User: The target is a hydrogenase maturation protease from Bacillota.

Target sequence: MKRIMVLGIGNLLMQDDGVGVHVIRMLEKLDLPPEVELVDGGTNSYDLLDFFSRADICIVVDAMQGGGVPGTIYRAPLEELGLTPDTNIVSLHEISFADAVYMLKLEGYDPQVIVYGVEPERVGLGIELTPCLARQVPRIVELIQQDIAEMLS

Starting binder: MIFTEEDIKEIREIEGIAIYNENKDIIVTRKGEKVIIYLWEEGQKEPTVYELPREEAKELIKKLLQ

Predicted structure:
Amino acid sequence: MKRIMVLGIGNLLMQDDGVGVHVIRMLEKLDLPPEVELVDGGTNSYDLLDFFSRADICIVVDAMQGGGVPGTIYRAPLEELGLTPDTNIVSLHEISFADAVYMLKLEGYDPQVIVYGVEPERVGLGIELTPCLARQVPRIVELIQQDIAEMLS
Amino acid sequence: MIFTEEDIKEIREIEGIAIYNENKDIIVTRKGEKVIIYLWEEGQKEPTVYELPREEAKELIKKLLQ
């Protein structure tokens, strides 16, 4: 059975920085296929390799800066973020996509990893997303559901 | 641009970085040493396709993301 993990990264106490975890919380309300595990990863980037080792497919959601306007959504295979010379999309949580790709290959793990990034509007103390990013959460959830359907088809 | 489920399926057949803005959907991919940019704007069924050297592609991407 194919194992799909959806991993949300972020700090719920820092407004838009928590968007990845807000996506996880919305997904928890849905009736997802049994192949899907939802994980609140917090902000500890050292746990990523451990998460990736437990799944065949991993979908990561994180706040990212890529030069777009607030609310811009980025979707990419992990390798494209770590090795793509023409876009500068970076995690707010200092996740090194290049190091993650390298370490997975060294350990002999070969999960498929898709990364969703969302451009924040504001990061500061606060437990709520800005209205801008709150509107994007349902859209990201819909994109993820379509990924899951395609992956299980 | 706001995608339907059928539009998203078509876009996923193009490997690359997908960017979803309010009125634009963009895919950035590579072909050898060139960068290919697929751009859908409001009302377009077919993308506008750019094939550019890397530095020119970077400039276009920055402009499109605004």

Expert: All structures and binding outcomes here are computed, not measured.

User: In the binder's first strand, I19 rests on target Y74, while Y20 touches target I73 and L143 and shares a backbone hydrogen bond with I73. Is predicted binding up, down or flat after I19V+Y20H?

Expert: Down, sharply. V19 still meets Y74 and H20 keeps the backbone bond, but the L143 contact disappears. Both side chains shrink, probably burying less nonpolar surface.

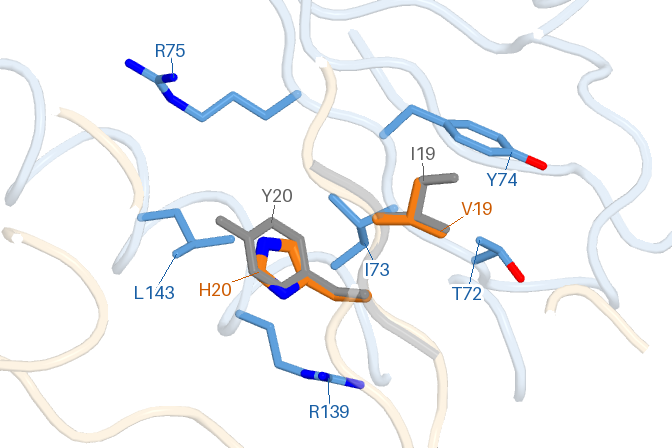
I19V+Y20H near target I73, Y74 and L143, with old side chains gray, new ones orange and target residues blue. The close-ups each come from a single predicted structure, whose polar contacts are dashed; some don't hold up in repeat predictions, and the text doesn't count them.

User: On that strand, I17 lies against target A76, E80 and T84, and I19 against Y74. Is I17K+I19M expected to keep, gain or lose binding?

Expert: It is expected to lose a great deal, and no reliable binding arrangement emerges. Lysine may be too long and polar for isoleucine's place, though methionine could share the blame.

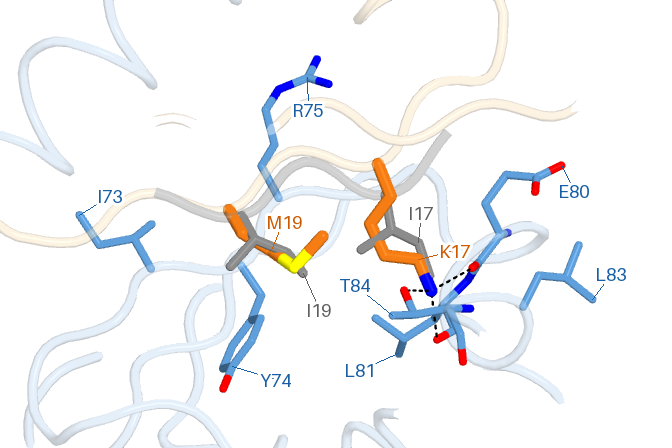
I17K+I19M near target Y74, E80 and T84.

User: R12, in the first helix, touches target R75 and Q146 and forms a salt bridge with D147. Y20 meets target I73 and L143. Would R12K+Y20R leave predicted binding unaffected?

Expert: No, predicted binding drops. K12 keeps the salt bridge but loses Q146. R20 retains the backbone bond and L143 but stops packing against I73, suggesting that arginine replaces the ring poorly.

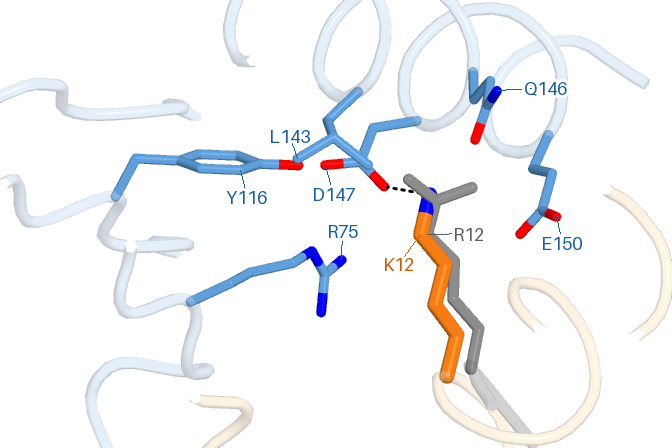
R12K near target R75, Q146 and D147.

User: Given I19's contact with target Y74, and Y20's with I73 and L143, is I19Y+Y20E predicted to bind less well than the running best?

Expert: Yes, predicted binding is much weaker, with no dependable placement on the target. Tyrosine may crowd position 19, while glutamate would bring charge to a nonpolar patch.

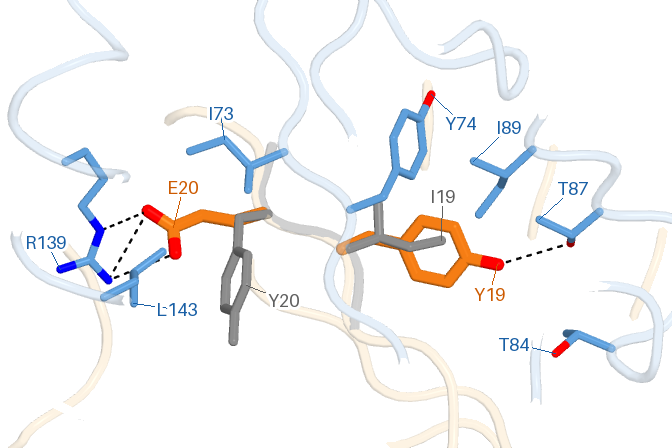
I19Y+Y20E near target I73, Y74 and L143.

User: E13, in the first helix, has no lasting target contact, and strand residue N21 only grazes target V69, T72 and R139. Up, down or flat after E13R+N21Q?

Expert: Up, in the prediction, making this mutant the running best. Q21 lies against T72 and hydrogen-bonds to it, plausibly thanks to its longer reach. R13 finds no steady partner, but neither mutation is tested alone.

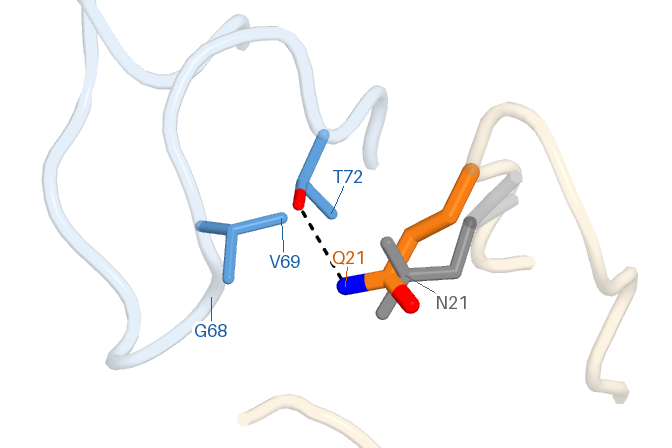
N21Q near target V69 and T72.

User: In the second helix, R54 touches target P85, while L65 lies on target G67 and makes a backbone hydrogen bond with V69. Is R54Y+L65S expected to keep, gain or lose binding?

Expert: It is predicted to lose binding. Y54 only brushes T84 and D86. S65 keeps the backbone bond but appears too short to cover G67.

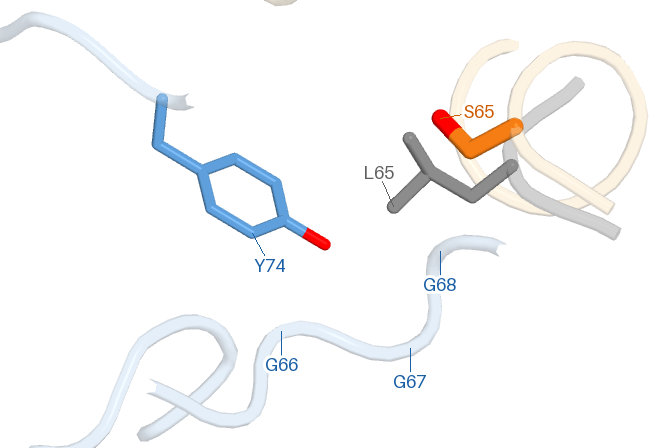
L65S near target G66, G67 and G68.

User: Starting again from R54 on target P85 and L65 on target G67, would R54F+L65K leave predicted binding unaffected?

Expert: Yes, predicted binding is essentially unchanged, so the running best stays. F54 touches T84 and P85. K65 keeps leucine's contacts and adds hydrogen bonds to the G66 and D86 backbones, plus a D86 salt bridge. Burying charged groups has a cost, which may offset these additions.

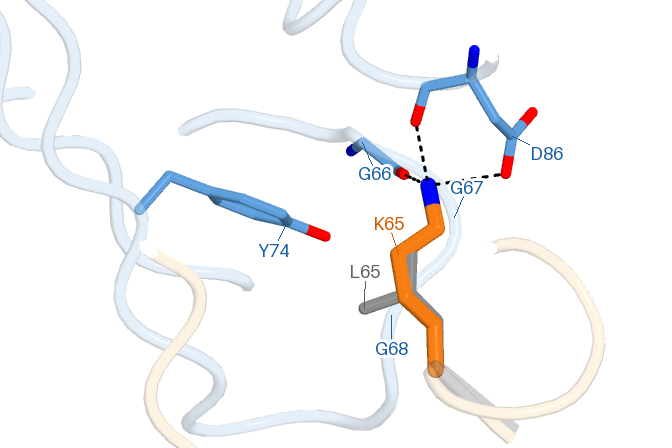
L65K near target G66, G67 and D86.

User: In the running best, I17 contacts target A76, E80, L81 and T84, and I19 meets Y74. Would I17T+I19L be expected to bind less well?

Expert: Yes, weaker binding is predicted. T17 keeps A76 and hydrogen-bonds to the E80 and G82 backbones, while L19 touches Y74 and L83. Binder Y20 and D25 both lose target R139. The new polar bonds may not repay the lost packing.

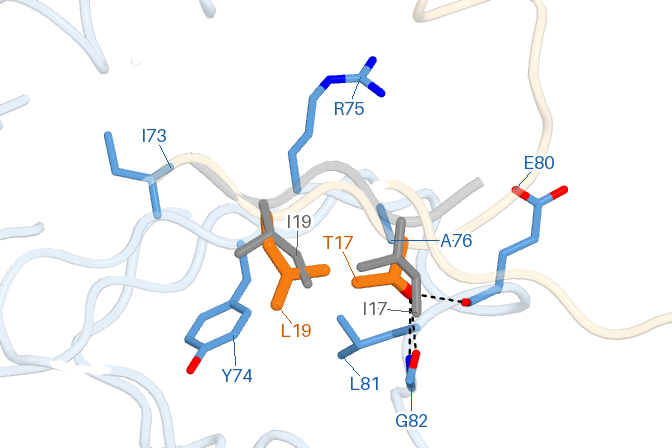
I17T+I19L near target Y74, A76, E80 and G82.

User: E15, in the first helix, has no steady partner, and L65 meets target G67 and V69. Up, down or flat after E15R+L65F?

Expert: Down, by prediction. R15 forms a salt bridge with target E79, and F65 spreads over G66, G67, G68 and Y74. The backbone bond to V69 is lost, which may outweigh that broader contact.

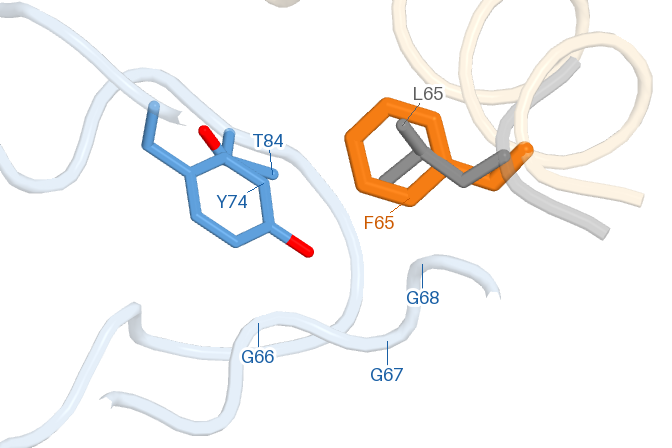
L65F near target G66, G67, G68 and Y74.

User: I17 touches target A76, E80, L81 and T84, while loop residue E22 makes no lasting contact. Is I17V+E22Q expected to keep, gain or lose binding?

Expert: It is expected to keep it, and the mutations are not carried forward. V17 trades E80 for T87, and Q22 stays unpartnered. Valine, branched and nonpolar like isoleucine, seems an adequate substitute.

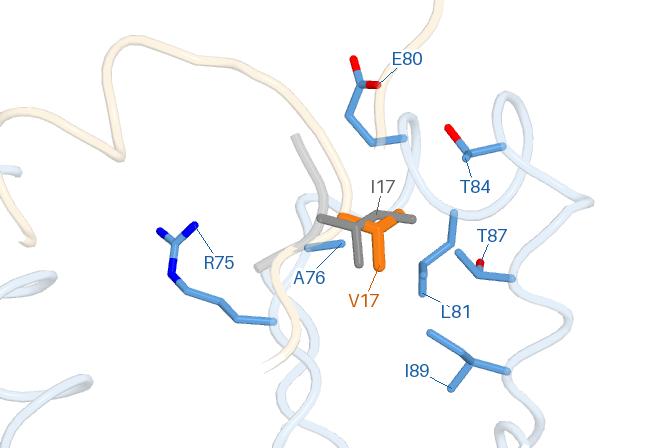
I17V near target A76, L81, T84 and T87.

User: Loop residue G16 skims target R75, A76, P77 and E80, just ahead of I17 and its contacts around A76. Would G16R+I17D leave predicted binding unaffected?

Expert: No, predicted binding falls steeply, and the complex becomes uncertain. Aspartate would put negative charge near target E80, and replacing glycine may strain the loop.

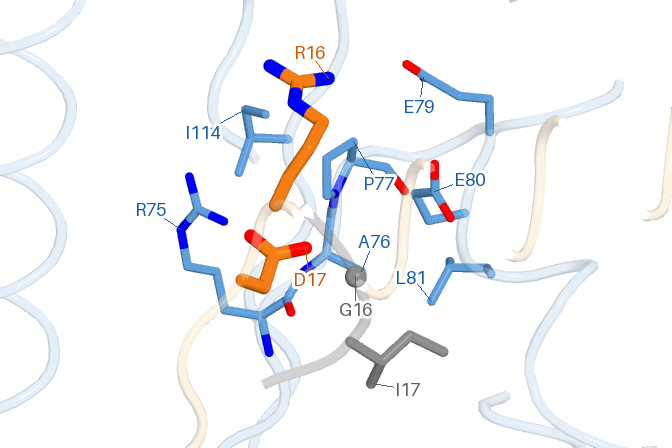
G16R+I17D laid onto the earlier design's pose, near target R75, A76 and E80.

User: Y20 lies against target I73, R139 and L143, and Q21 hydrogen-bonds to target T72. Is Y20E+Q21S predicted to bind less well than the running best?

Expert: Yes, modelled binding is far weaker, with no trustworthy pose. Both mutants containing Y20E fare this way, suggesting that the ring matters, though serine may also fall short of T72.

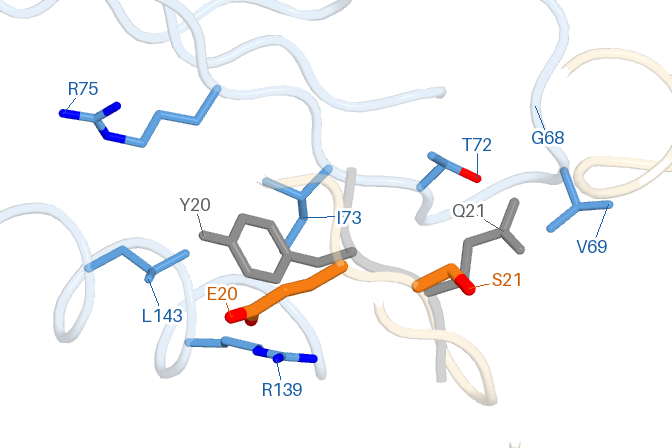
Y20E+Q21S laid onto the earlier design's pose, near target T72, I73 and L143.

User: I19 rests on target Y74, and D25, in the second strand, forms a salt bridge with target R139. Up, down or flat after I19M+D25Y?

Expert: Down, as modelled. M19 touches Y74 and T87, but Y25 only grazes R139, and binder Y20 loses it too. Leaving that arginine without its acidic partner is a plausible cost.

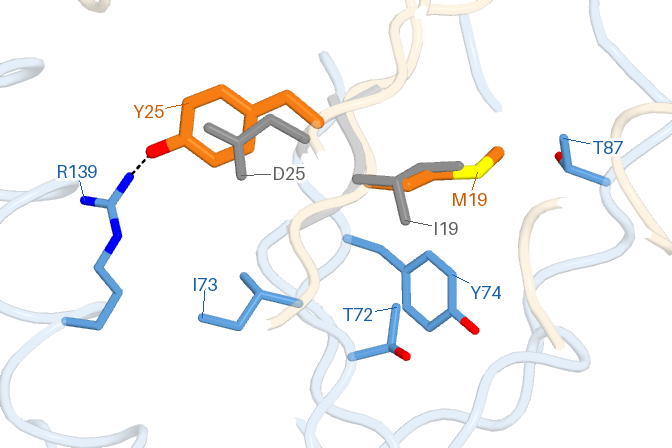
I19M+D25Y near target Y74, T87 and R139.

User: Neither I14, in the first helix, nor loop residue E22 holds a steady target contact. Is I14N+E22D expected to keep, gain or lose binding?

Expert: It is predicted to gain, and becomes the running best. D22 takes over the salt bridge to target R139 from D25, and binder R30 gains one with target D86. N14 has no steady partner, and binder I17 and Y20 lose T84 and R139, respectively. The rearranged charge pairs may explain the gain.

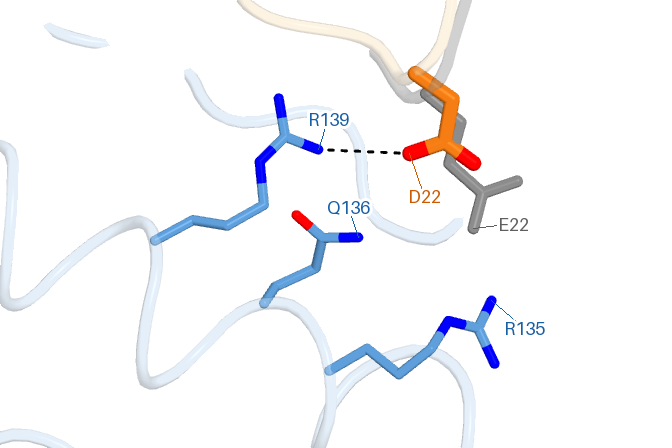
E22D near target R135, Q136 and R139.

User: I17 now touches target A76 and E80, while K58, in the second helix, brushes target P85 and D86. Would I17V+K58R leave predicted binding unaffected?

Expert: No, predicted binding rises, giving a new running best. V17 meets A76 and T87, R58 remains peripheral, and binder R13 gains a hydrogen bond to target R75 involving the backbone. A subtle repositioning may help, but I17V brought no gain with E22Q, so valine alone cannot be credited.

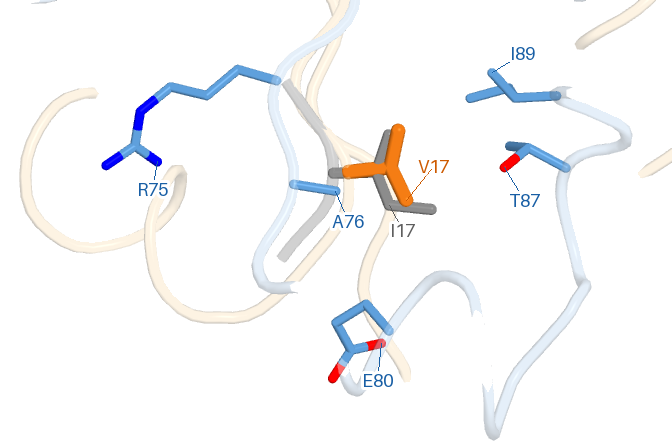
I17V near target A76, E80 and T87.

User: R54 now forms a salt bridge with target D86, and R58 skims P85 and D86. Would R54E+R58K be expected to bind less well than the running best?

Expert: Yes, weaker binding is predicted. K58 touches P85, but E54 has no steady contact, and binder R13 loses its bond to R75. An acid near D86 probably turns attraction into repulsion.

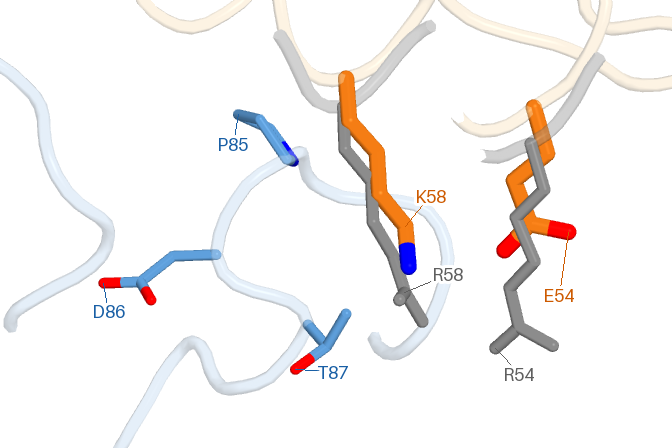
R54E+R58K near target P85 and D86.

User: I19 sits on target Y74, and V35, in the third strand, grazes target D86. Up, down or flat after I19Y+V35L?

Expert: Down heavily in the prediction, with no reliable complex. Both mutants containing I19Y behave this way, which suggests that a ring fits poorly here, although it is never tested alone.

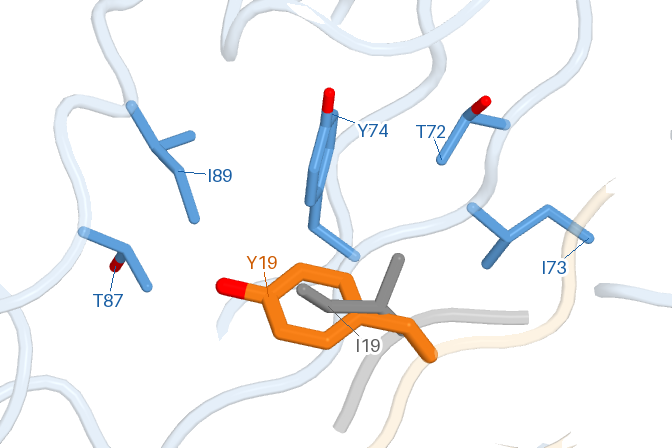
I19Y laid onto the earlier design's pose, near target Y74 and T87.

User: A18 pairs its strand backbone with target R75, and I61, in the second helix, touches target T87. Is A18F+I61L expected to keep, gain or lose binding?

Expert: It is expected to lose binding. Both contacts survive, so they do not explain the drop. Binder R13 loses its bond to R75, perhaps because the bulky F18 shifts the neighboring helix.

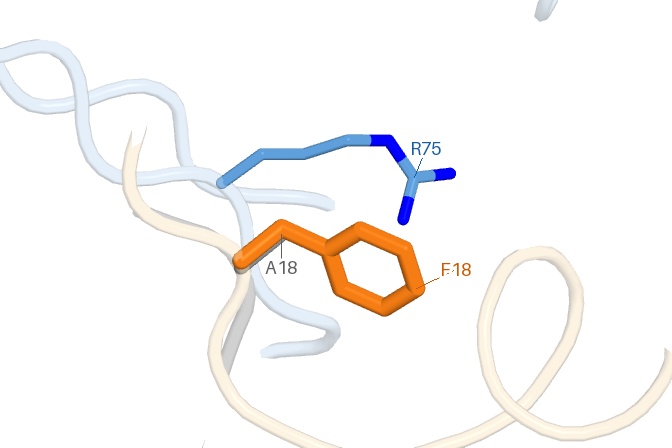
A18F near target R75.

User: Which design is best overall, and what does this target want?

Expert: The best carries E13R+I14N+I17V+N21Q+E22D+K58R. Its predicted binding is far better than the start's, and its interface is modelled with confidence.

Final binder: MIFTEEDIKEIRRNEGVAIYQDNKDIIVTRKGEKVIIYLWEEGQKEPTVYELPREEARELIKKLLQ

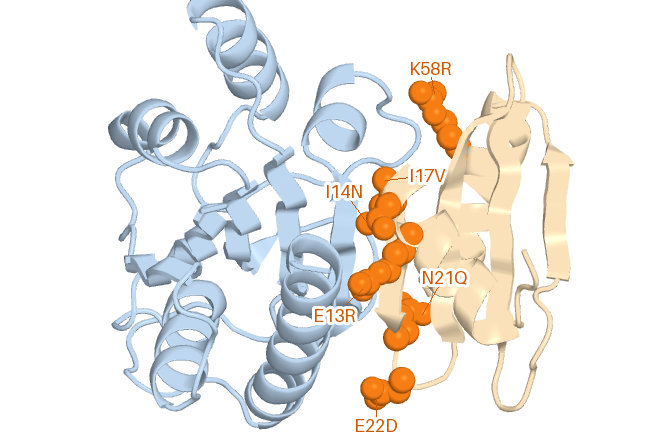
The final complex, with the target pale blue, the binder pale orange and side chains that differ from the start as orange spheres.

The predictions favor a binder strand paired with the target's strand, through backbone bonds from A18 to R75 and Y20 to I73. Along it, they favor valine or isoleucine at 17 against target A76, isoleucine at 19 against Y74, tyrosine at 20 against I73 and L143, and glutamine at 21 reaching T72.

Around this core, they favor complementary charges: binder D22 with target R139, binder R30 and R54 with target D86, and binder R13 with target D147 and E150. In the final model, binder N14 also hydrogen-bonds to target R75, I61 touches target T87, and L65 covers target G67 and G68.

Since mutations come in pairs, individual preferences remain inferences. The predictions argue against charge at binder positions 17 and 20, rings at 18 and 19, an acid at 54, and serine or phenylalanine at 65.